Interviewer: A phenylalanine sits on a strand beside a proline-rich loop in our target, a cupin domain from Paludibacterium.

The target sequence is: MQTINVFYPPPGTFDLQAGIHIAALACCGALTFYLTDIPPHGSVNAHSHRQGDEIYLILNGEGCLYSQAQGTATLSTPLRAGDLLRIPSGHAHQLVNLGEQPLRLLFVCPNSHLSHDRIMHPNLRDPIP

The starting minibinder, 86 residues long, is: SFVAGLSPEQREAYDKFEEAADALQDLSQQLQAIQNAEVAANGGKELKGERKREYLSIQKRINEIRAEMEANGMKEIAEMDAEAAQ

The predicted pose of the binder on its target:
């Protein structure tokens, strides 16, 4: 068995659709643990998934998760280091780094969320009133 | 292959898209390396000084490349490429 330090992840790849760099860490059953850094004032492109929930765990920095369940208003959820949240399937979501430091998070999901089970949405962070 | 279905104009745009994608891959790995060094040095609490300037400079280059890809119709090519990769 091999340890991976989430504060010193292996090199990843740039996910063009999501607009972020993602490093795969470890698998546990059907779920994979990933690490990403969102640069200051950056964001992940808004998206949703048909099946499976995601867990976000904030490791460093702070930000805001914009989310929307089908047929509802967009919610904003402030997040800081130590926060963990579950994003239910079907909820559009977009994590935004509103700060001046990199936002590092661990996220956990089925690997299909990074491929064929990803539905792109317009930006949530600045919705047209 | 996906490339075989492209017109000459689409092929040229695809080549530029691949160059841009390679640059994003390299630059984003550099950003991760800077953050890893920050964690090793001081627990990842705060980028500052020269390390922060380098980080932001690389981020600016990434943002410029992404904007160029979007302006040149590479969004459509990226979507087609992502579908082909499934």
């Amino acid at each position: 068995m091999q340890t991976i330090n989430v504060f010193y992840p292996p090199p990843g790849t740039f996910d063009l659709q999501a607009g972020i760099h993602i490093a795969a860490l470890a698998c546990c059953g059907a779920l994979t643990f990933y690490l990403t850094d969102i640069p200051p004032h950056g964001s992940v492109n808004a998206h949703s998934h048909r099946q499976g929930d995601e867990i976000y765990l904030i490791l460093n920095g702070e930000g805001c998760l914009y989310s929307q369940a089908q047929g509802t208003a967009t919610l904003s959820t402030p997040l800081r280091a130590g926060d963990l949240l579950r994003i239910p399937s079907g909820h559009a979501h977009q994590l935004v780094n509103l700060g001046e430091q990199p936002l590092r998070l661990l996220f956990v999901c089925p690997n299909s969320h990074l491929s064929h089970d990803r539905i792109m949405h317009p930006n949530l962070r600045d919705p047209i009133p | 292959s996906f490339v075989a279905g492209l017109s000459p104009e689409q092929r040229e745009a695809y080549d530029k898209f691949e160059e841009a994608a390679d640059a994003l891959q390299d630059l984003s790995q550099q950003l991760q390396a800077i953050q890893n060094a920050e964690v090793a040095a001081n627990g990842g609490k705060e980028l500052k000084g020269e390390r922060k300037r380098e980080y932001l400079s690389i981020q600016k280059r990434i943002n410029e490349i992404r904007a160029e890809m979007e302006a040149n119709g590479m969004k459509e090519i990226a979507e087609m490429d992502a579908e082909a990769a499934q």

How do they meet?

Designer: The binder's first helix lies along that residue, target Phe14, while the following loop and second helix reach target Pro102 and Pro39. All structures and binding outcomes here are computational estimates, and none is measured. Substitutions are always in the binder, and the residues they touch are the target's.

Interviewer: In helix 1, Ser28 touches target Phe14 and His21, Gln35 meets Asp37 and Pro102, and Asn36 touches Tyr8 and hydrogen-bonds to Arg104. True or false: Ser28Thr/Gln35Tyr/Asn36Asp changes binding very little.

Designer: False; predicted binding deteriorates sharply. The mutant has no reliable placement on the target, and no single substitution can be blamed.

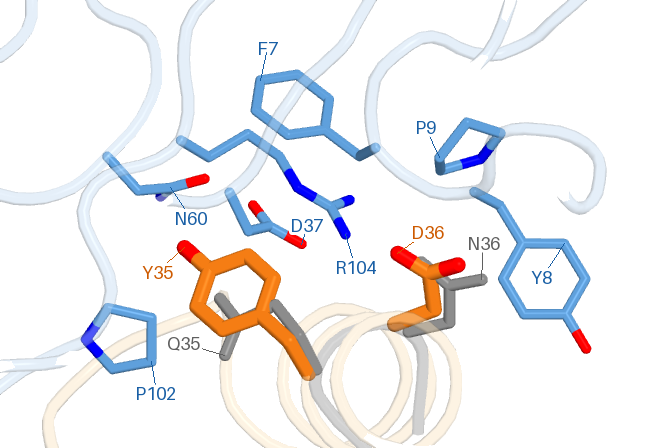
Gln35Tyr and Asn36Asp overlaid on the parent pose near target Tyr8, Asp37 and Arg104, with old side chains gray, new ones orange and target residues blue. Here and below, any dashes link polar atoms that lie close in one sampled model; a bond that most other predictions lack is treated as absent in the text.

Interviewer: Gln25 in helix 1 hydrogen-bonds to the target backbone at Gly12 and Phe14. Loop residue Gly44 grazes Asn60, and Leu56 in helix 2 grazes Pro40. Is Gln25Arg/Gly44Gln/Leu56Phe deleterious?

Designer: Yes, severely so in the prediction, leaving the complex uncertain. Arginine may fit those backbone bonds poorly, or the loop may need glycine's flexibility.

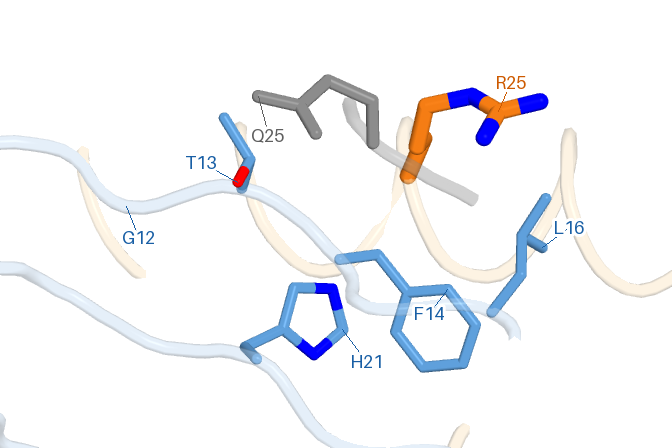
Gln25Arg beside target Gly12, Thr13 and Phe14.

Interviewer: Leu31 in helix 1 brushes target Pro39, while loop residue Leu47 rests on Pro102 and bonds through its backbone to Gln101. Would Leu31Ala/Leu47Ala lose grip?

Designer: Yes, its modelled grip loosens greatly, with no convincing arrangement. Trimming both leucines plausibly removes hydrophobic support at the interface or within the binder.

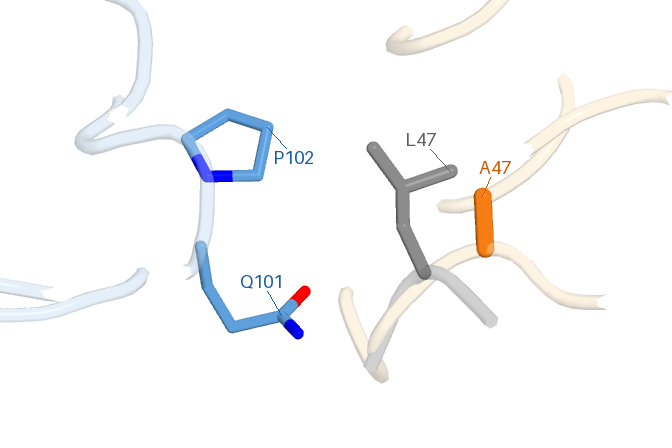
Leu47Ala overlaid on the parent pose near target Gln101 and Pro102.

Interviewer: In helix 2, Lys52 bonds to the backbone of target Glu100, and Gln59 touches Pro39 and bonds to Pro40's backbone. True or false: Lys52Arg/Gln59Tyr costs some binding.

Designer: False; it gains predicted binding and becomes the parent sequence. Arg52 keeps the backbone bond and adds a salt bridge to Glu100, while Tyr59 lies against Pro39 and Gly42. Charge pairing and a ring against proline may together outweigh the lost bonds to Pro40 and from binder Asn36 to Arg104.

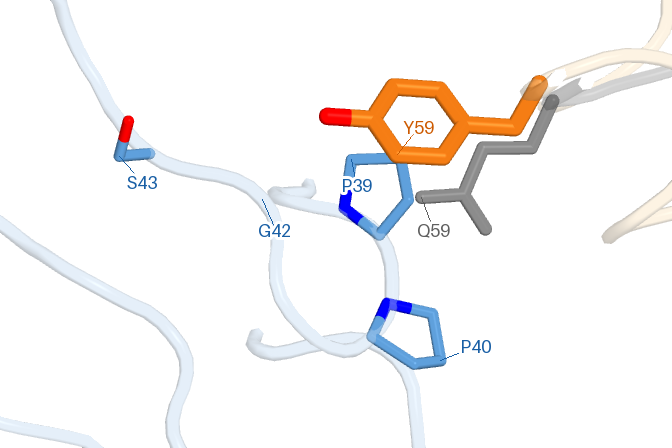
Gln59Tyr beside target Pro39, Pro40 and Gly42.

Interviewer: In helix 1, Ala21 skims target Leu16 and Leu24 presses on Phe14. Loop residue Glu46 touches Gln101. True or false: Ala21Phe/Leu24Gln/Glu46Leu makes little difference.

Designer: False; computed binding falls steeply, and no dependable complex emerges. A polar glutamine against Phe14 is one possible cause, and crowding at position 21 another.

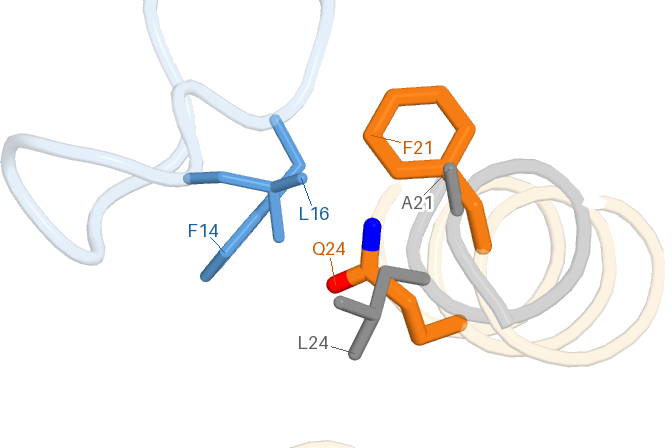
Leu24Gln and Ala21Phe near target Phe14 and Leu16.

Interviewer: Gln35 and Leu47 both contact target Pro102, and loop residue Lys45 grazes Asn60 and Gln101. Is Gln35Trp/Lys45Asn/Leu47Lys deleterious?

Designer: Yes, it is predicted to be. Trp35 reaches Gln101 and Pro102, but Asn45 makes no lasting contact, and Lys47 loses both the Pro102 packing and the backbone bond to Gln101. Binder Glu46 also leaves Gln101, suggesting that the loop loses its footing.

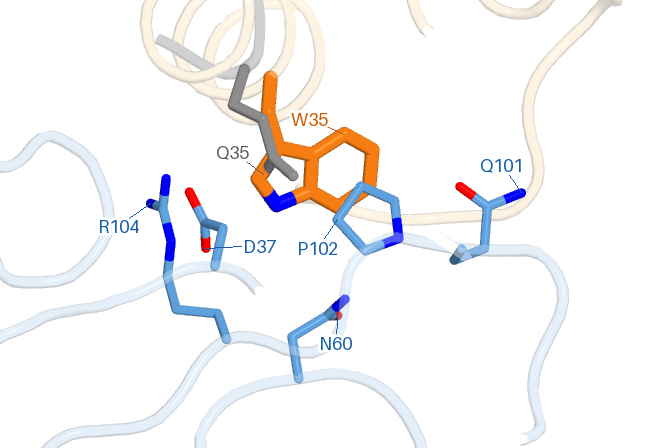
Gln35Trp near target Gln101, Pro102 and Arg104.

Interviewer: Ser28 sits against target Phe14 and His21, Leu56 now against Pro40, and Tyr59 against Pro39 and Gly42. Would Ser28Asn/Leu56Glu/Tyr59Phe lose grip?

Designer: Yes, its expected grip is far looser and its placement uncertain. Asparagine may crowd serine's niche, and glutamate may suit a proline surface poorly.

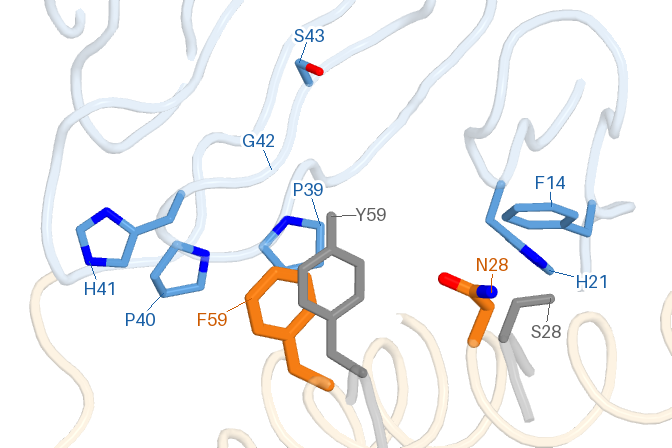
Tyr59Phe and Ser28Asn with target Phe14, His21, Pro39 and Gly42.

Interviewer: Arg66 in helix 2 touches target Phe14 and Gly19, with Gln35 on Pro102 and Tyr59 on Pro39. True or false: Gln35Tyr/Tyr59Gln/Arg66Ala costs binding.

Designer: False; predicted binding is retained, and the parent sequence stays. Ala66 loses contact, Gln59 regains its Pro40 bond, and Tyr35 spreads across Asn60, Pro102 and Arg104. Gains may offset losses. Tyrosine at 35, part of an earlier damaging mutant, is tolerated in this company.

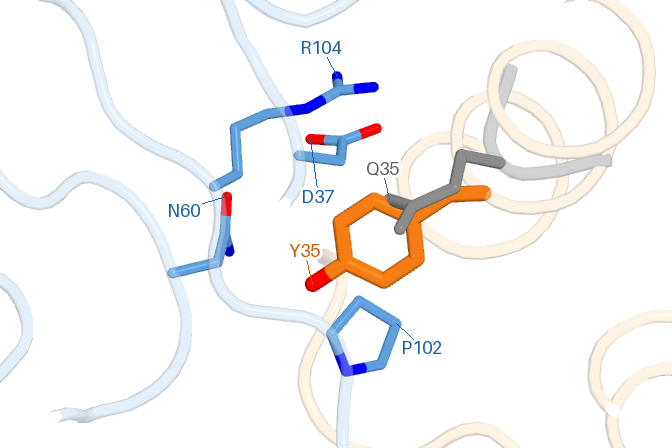
Gln35Tyr near target Asn60, Pro102 and Arg104.

Interviewer: In helix 1, Gln32 touches target Pro9 and His21 and bonds to Pro10's backbone, and Val39 meets Phe7. Lys45 skims Asn60 and Gln101. True or false: Gln32Val/Val39Arg/Lys45Arg changes binding very little.

Designer: True, as modelled. Val32 keeps only His21, Arg45 grazes Gln101, and Arg39 covers Phe7 and Tyr8 but approaches the like-charged Arg104. New hydrogen bonds, from binder Gln29 to His21 and binder Gln35 to Asp37, may compensate.

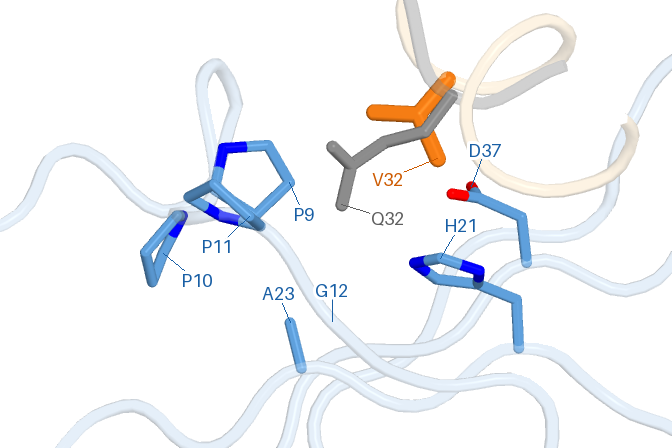
Gln32Val beside target Pro9, Pro10 and His21.

Interviewer: Ile62 in helix 2 leans on target Phe14, and Gln35 and Leu47 on Pro102. Is Gln35Arg/Leu47Gly/Ile62Arg deleterious?

Designer: Yes, predicted binding drops heavily, without a trustworthy complex. Losing two hydrophobic side chains, while placing charge beside Phe14, is a plausible explanation.

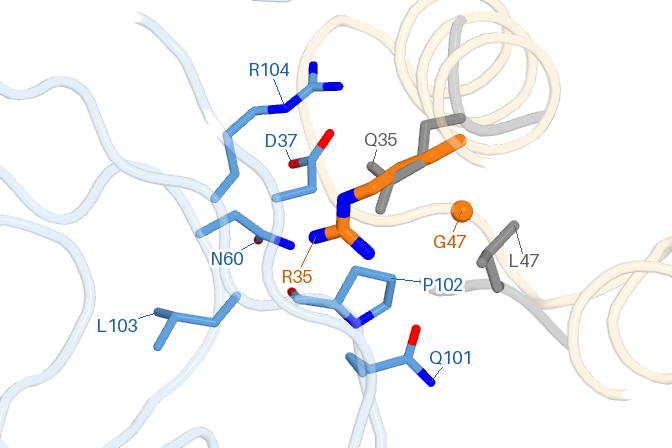
Gln35Arg and Leu47Gly overlaid on the parent pose near target Gln101, Pro102 and Arg104.

Interviewer: Gln35 touches target Pro102, Lys45 just reaches Asn60 and Gln101, and Lys75 in helix 3 has no lasting contact. Would Gln35Thr/Lys45Ile/Lys75Leu lose grip?

Designer: No, its predicted grip tightens, and it becomes the parent sequence. Thr35 hydrogen-bonds to Arg104, Ile45 settles against Asn60 and Arg104, and binder Met69 picks up Leu16. Leu75 stays off the target. Enclosing Arg104 with a hydroxyl and a nonpolar neighbor may explain the gain, though no substitution is isolated.

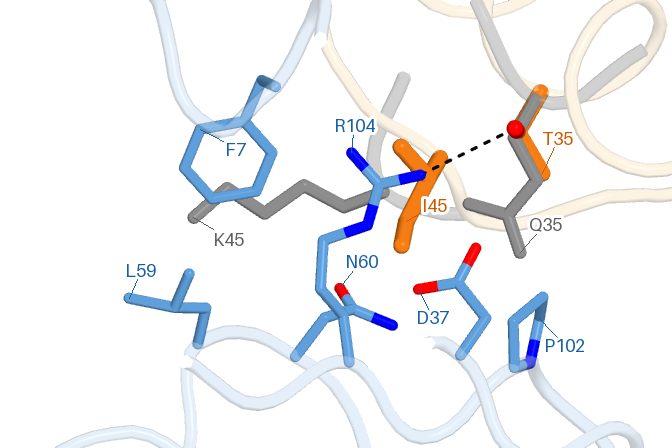
Lys45Ile and Gln35Thr near target Asn60, Pro102 and Arg104.

Interviewer: Gln25 touches target Thr13 and bonds to Gly12 and Phe14, while Asp81 in helix 3 is outside the interface. True or false: Gln25Glu/Asp81Glu costs binding.

Designer: False; computed binding holds level. Glu25 keeps the Phe14 backbone bond and trades Gly12 for His21, while binder Ser28 loses its own His21 bond. That looks like an even exchange.

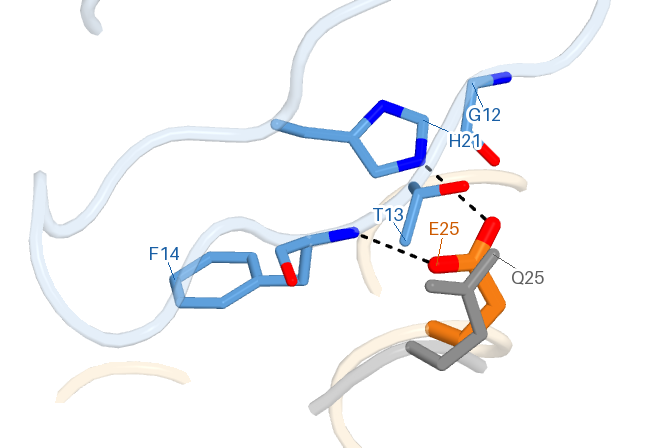
Gln25Glu near target Gly12, Phe14 and His21.

Interviewer: Pair that substitution instead with one at Asn42, which ends helix 1 without steadily touching the target. True or false: Gln25Glu/Asn42Ser changes little.

Designer: True, by prediction. Glu25 retains Thr13 and the Phe14 bond. The Gly12 bond again disappears, probably because glutamate lacks the amide donor, and it seems dispensable.

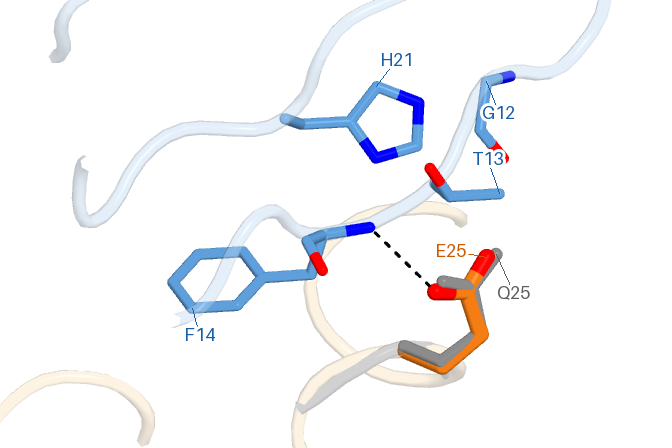
Gln25Glu beside target Gly12, Thr13 and Phe14.

Interviewer: Neither Asn42 nor Ser57, in helix 2, holds on to the target. Is Asn42Ser/Ser57Ala deleterious?

Designer: No, it is computed to be neutral. Both replacements remain outside the interface, and binder Gln32 slips off Pro9 at no apparent cost.

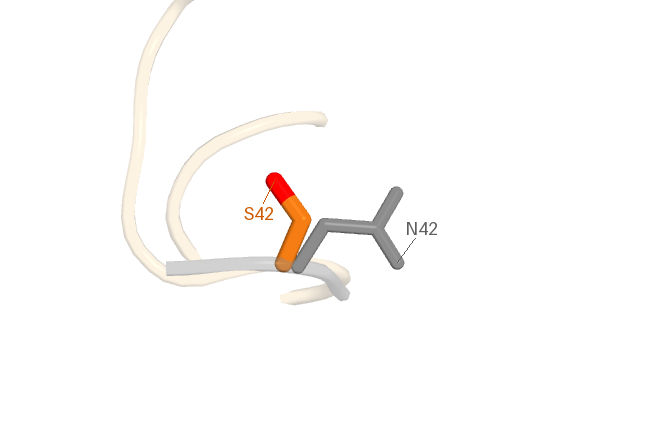
Asn42Ser, with no target residue close enough to draw.

Interviewer: Ala21 brushes target Leu16, and Gln29 in helix 1 touches His21 and bonds to Gly12's backbone. Would Ala21Val/Gln29His lose grip?

Designer: No, its modelled grip stays about the same. Val21 still only brushes Leu16. His29 keeps both contacts and adds Pro11, perhaps offset by binder Ser28 losing its Phe14 packing and His21 bond.

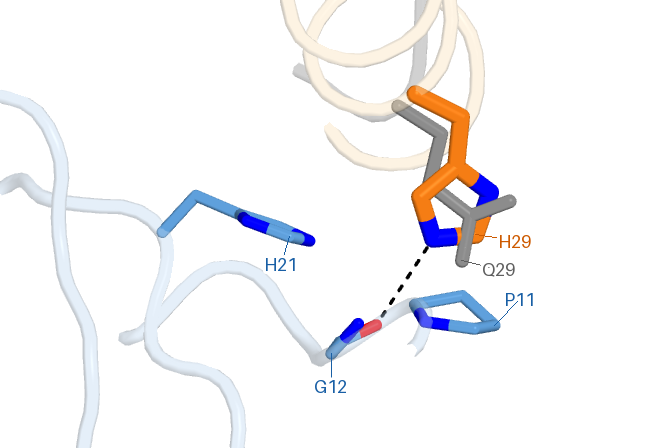
Gln29His beside target Pro11, Gly12 and His21.

Interviewer: Gln29 still meets target Gly12 and His21, whereas Ser57 and helix 1's Glu19 lack steady partners. True or false: Glu19Val/Gln29Asn/Ser57Ala costs binding.

Designer: False; binding is expected to hold. Val19 and Ala57 stay clear, and the shorter Asn29 scarcely reaches Gly12 or His21, suggesting that glutamine's contacts here contribute little.

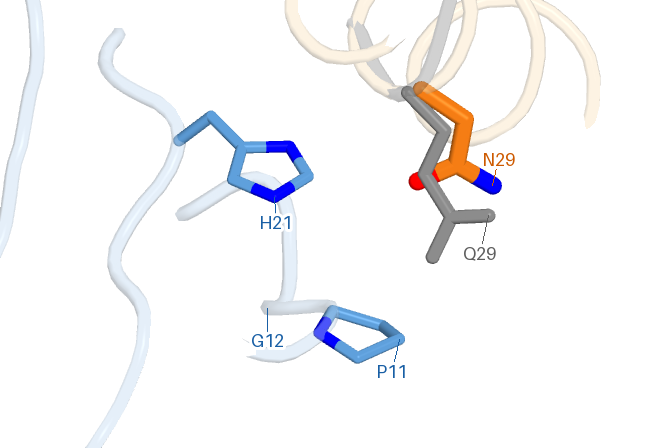
Gln29Asn near target Pro11, Gly12 and His21.

Interviewer: Ala21 lies at the edge of target Leu16, and Tyr59 covers Pro39 and Gly42. True or false: Ala21Arg/Tyr59His changes binding very little.

Designer: True, in the prediction. Arg21 hardly engages Leu16, and His59 keeps Pro39 but gives up Gly42. A smaller ring may be enough against that proline.

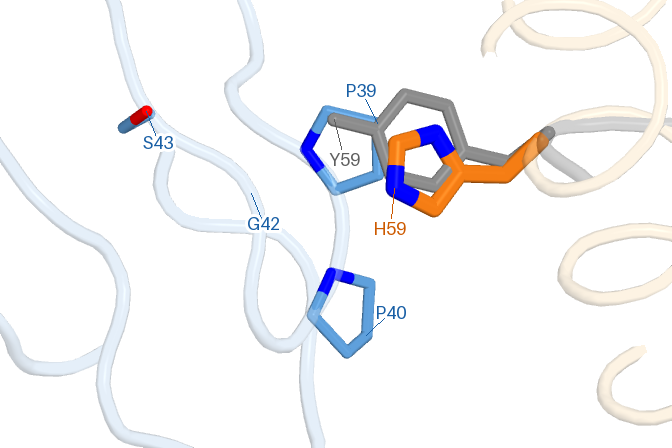
Tyr59His beside target Pro39, Pro40 and Gly42.

Interviewer: Glu46 touches target Gln101, and Tyr55 in helix 2 nestles among Pro39, Pro40 and Pro102. Is Glu46Pro/Tyr55Gln deleterious?

Designer: Yes, predicted binding weakens. Pro46 keeps Gln101, but Gln55 only grazes Pro102, and binder Thr35 and Ile45 both lose Arg104. Removing the ring from the prolines probably matters, although proline at 46 could also reshape the loop.

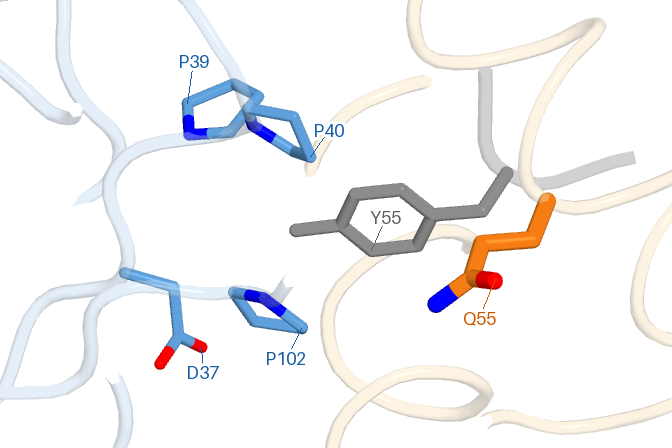
Tyr55Gln among target Pro39, Pro40 and Pro102.

Interviewer: Which design comes out best?

Designer: The one carrying Gln35Thr/Lys45Ile/Lys52Arg/Gln59Tyr/Lys75Leu. It is predicted to bind far better than the start, with a confidently modelled interface.

Its sequence is: SFVAGLSPEQREAYDKFEEAADALQDLSQQLQAITNAEVAANGGIELKGERRREYLSIYKRINEIRAEMEANGMLEIAEMDAEAAQ

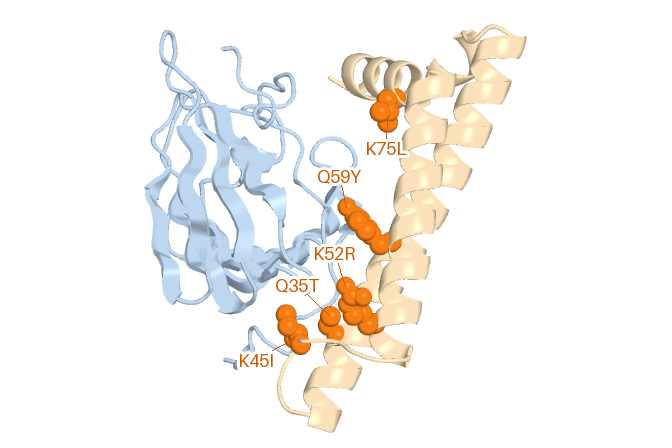
The whole final complex, with the target pale blue, the binder pale orange and side chains that differ from the start as orange spheres.

Interviewer: What does this target want from a binder?

Designer: The predictions favor nonpolar cover for target Phe14 from binder Leu24 and Ile62, with a small Ser28 alongside. Against the target's prolines they favor leucine at binder position 47 and rings at 55 and 59. They also favor binder Arg52 pairing with target Glu100, and a small hydroxyl-bearing residue at 35 with a nonpolar one at 45 around target Arg104.

Binder positions 25, 29 and 32 appear more forgiving, although arginine at 25 belongs to a much poorer mutant. The predictions argue against shrinking or charging Leu47, putting polar residues at 24 or 62, and removing the ring at 55. Since every mutant combines substitutions, these preferences for individual positions remain inferences.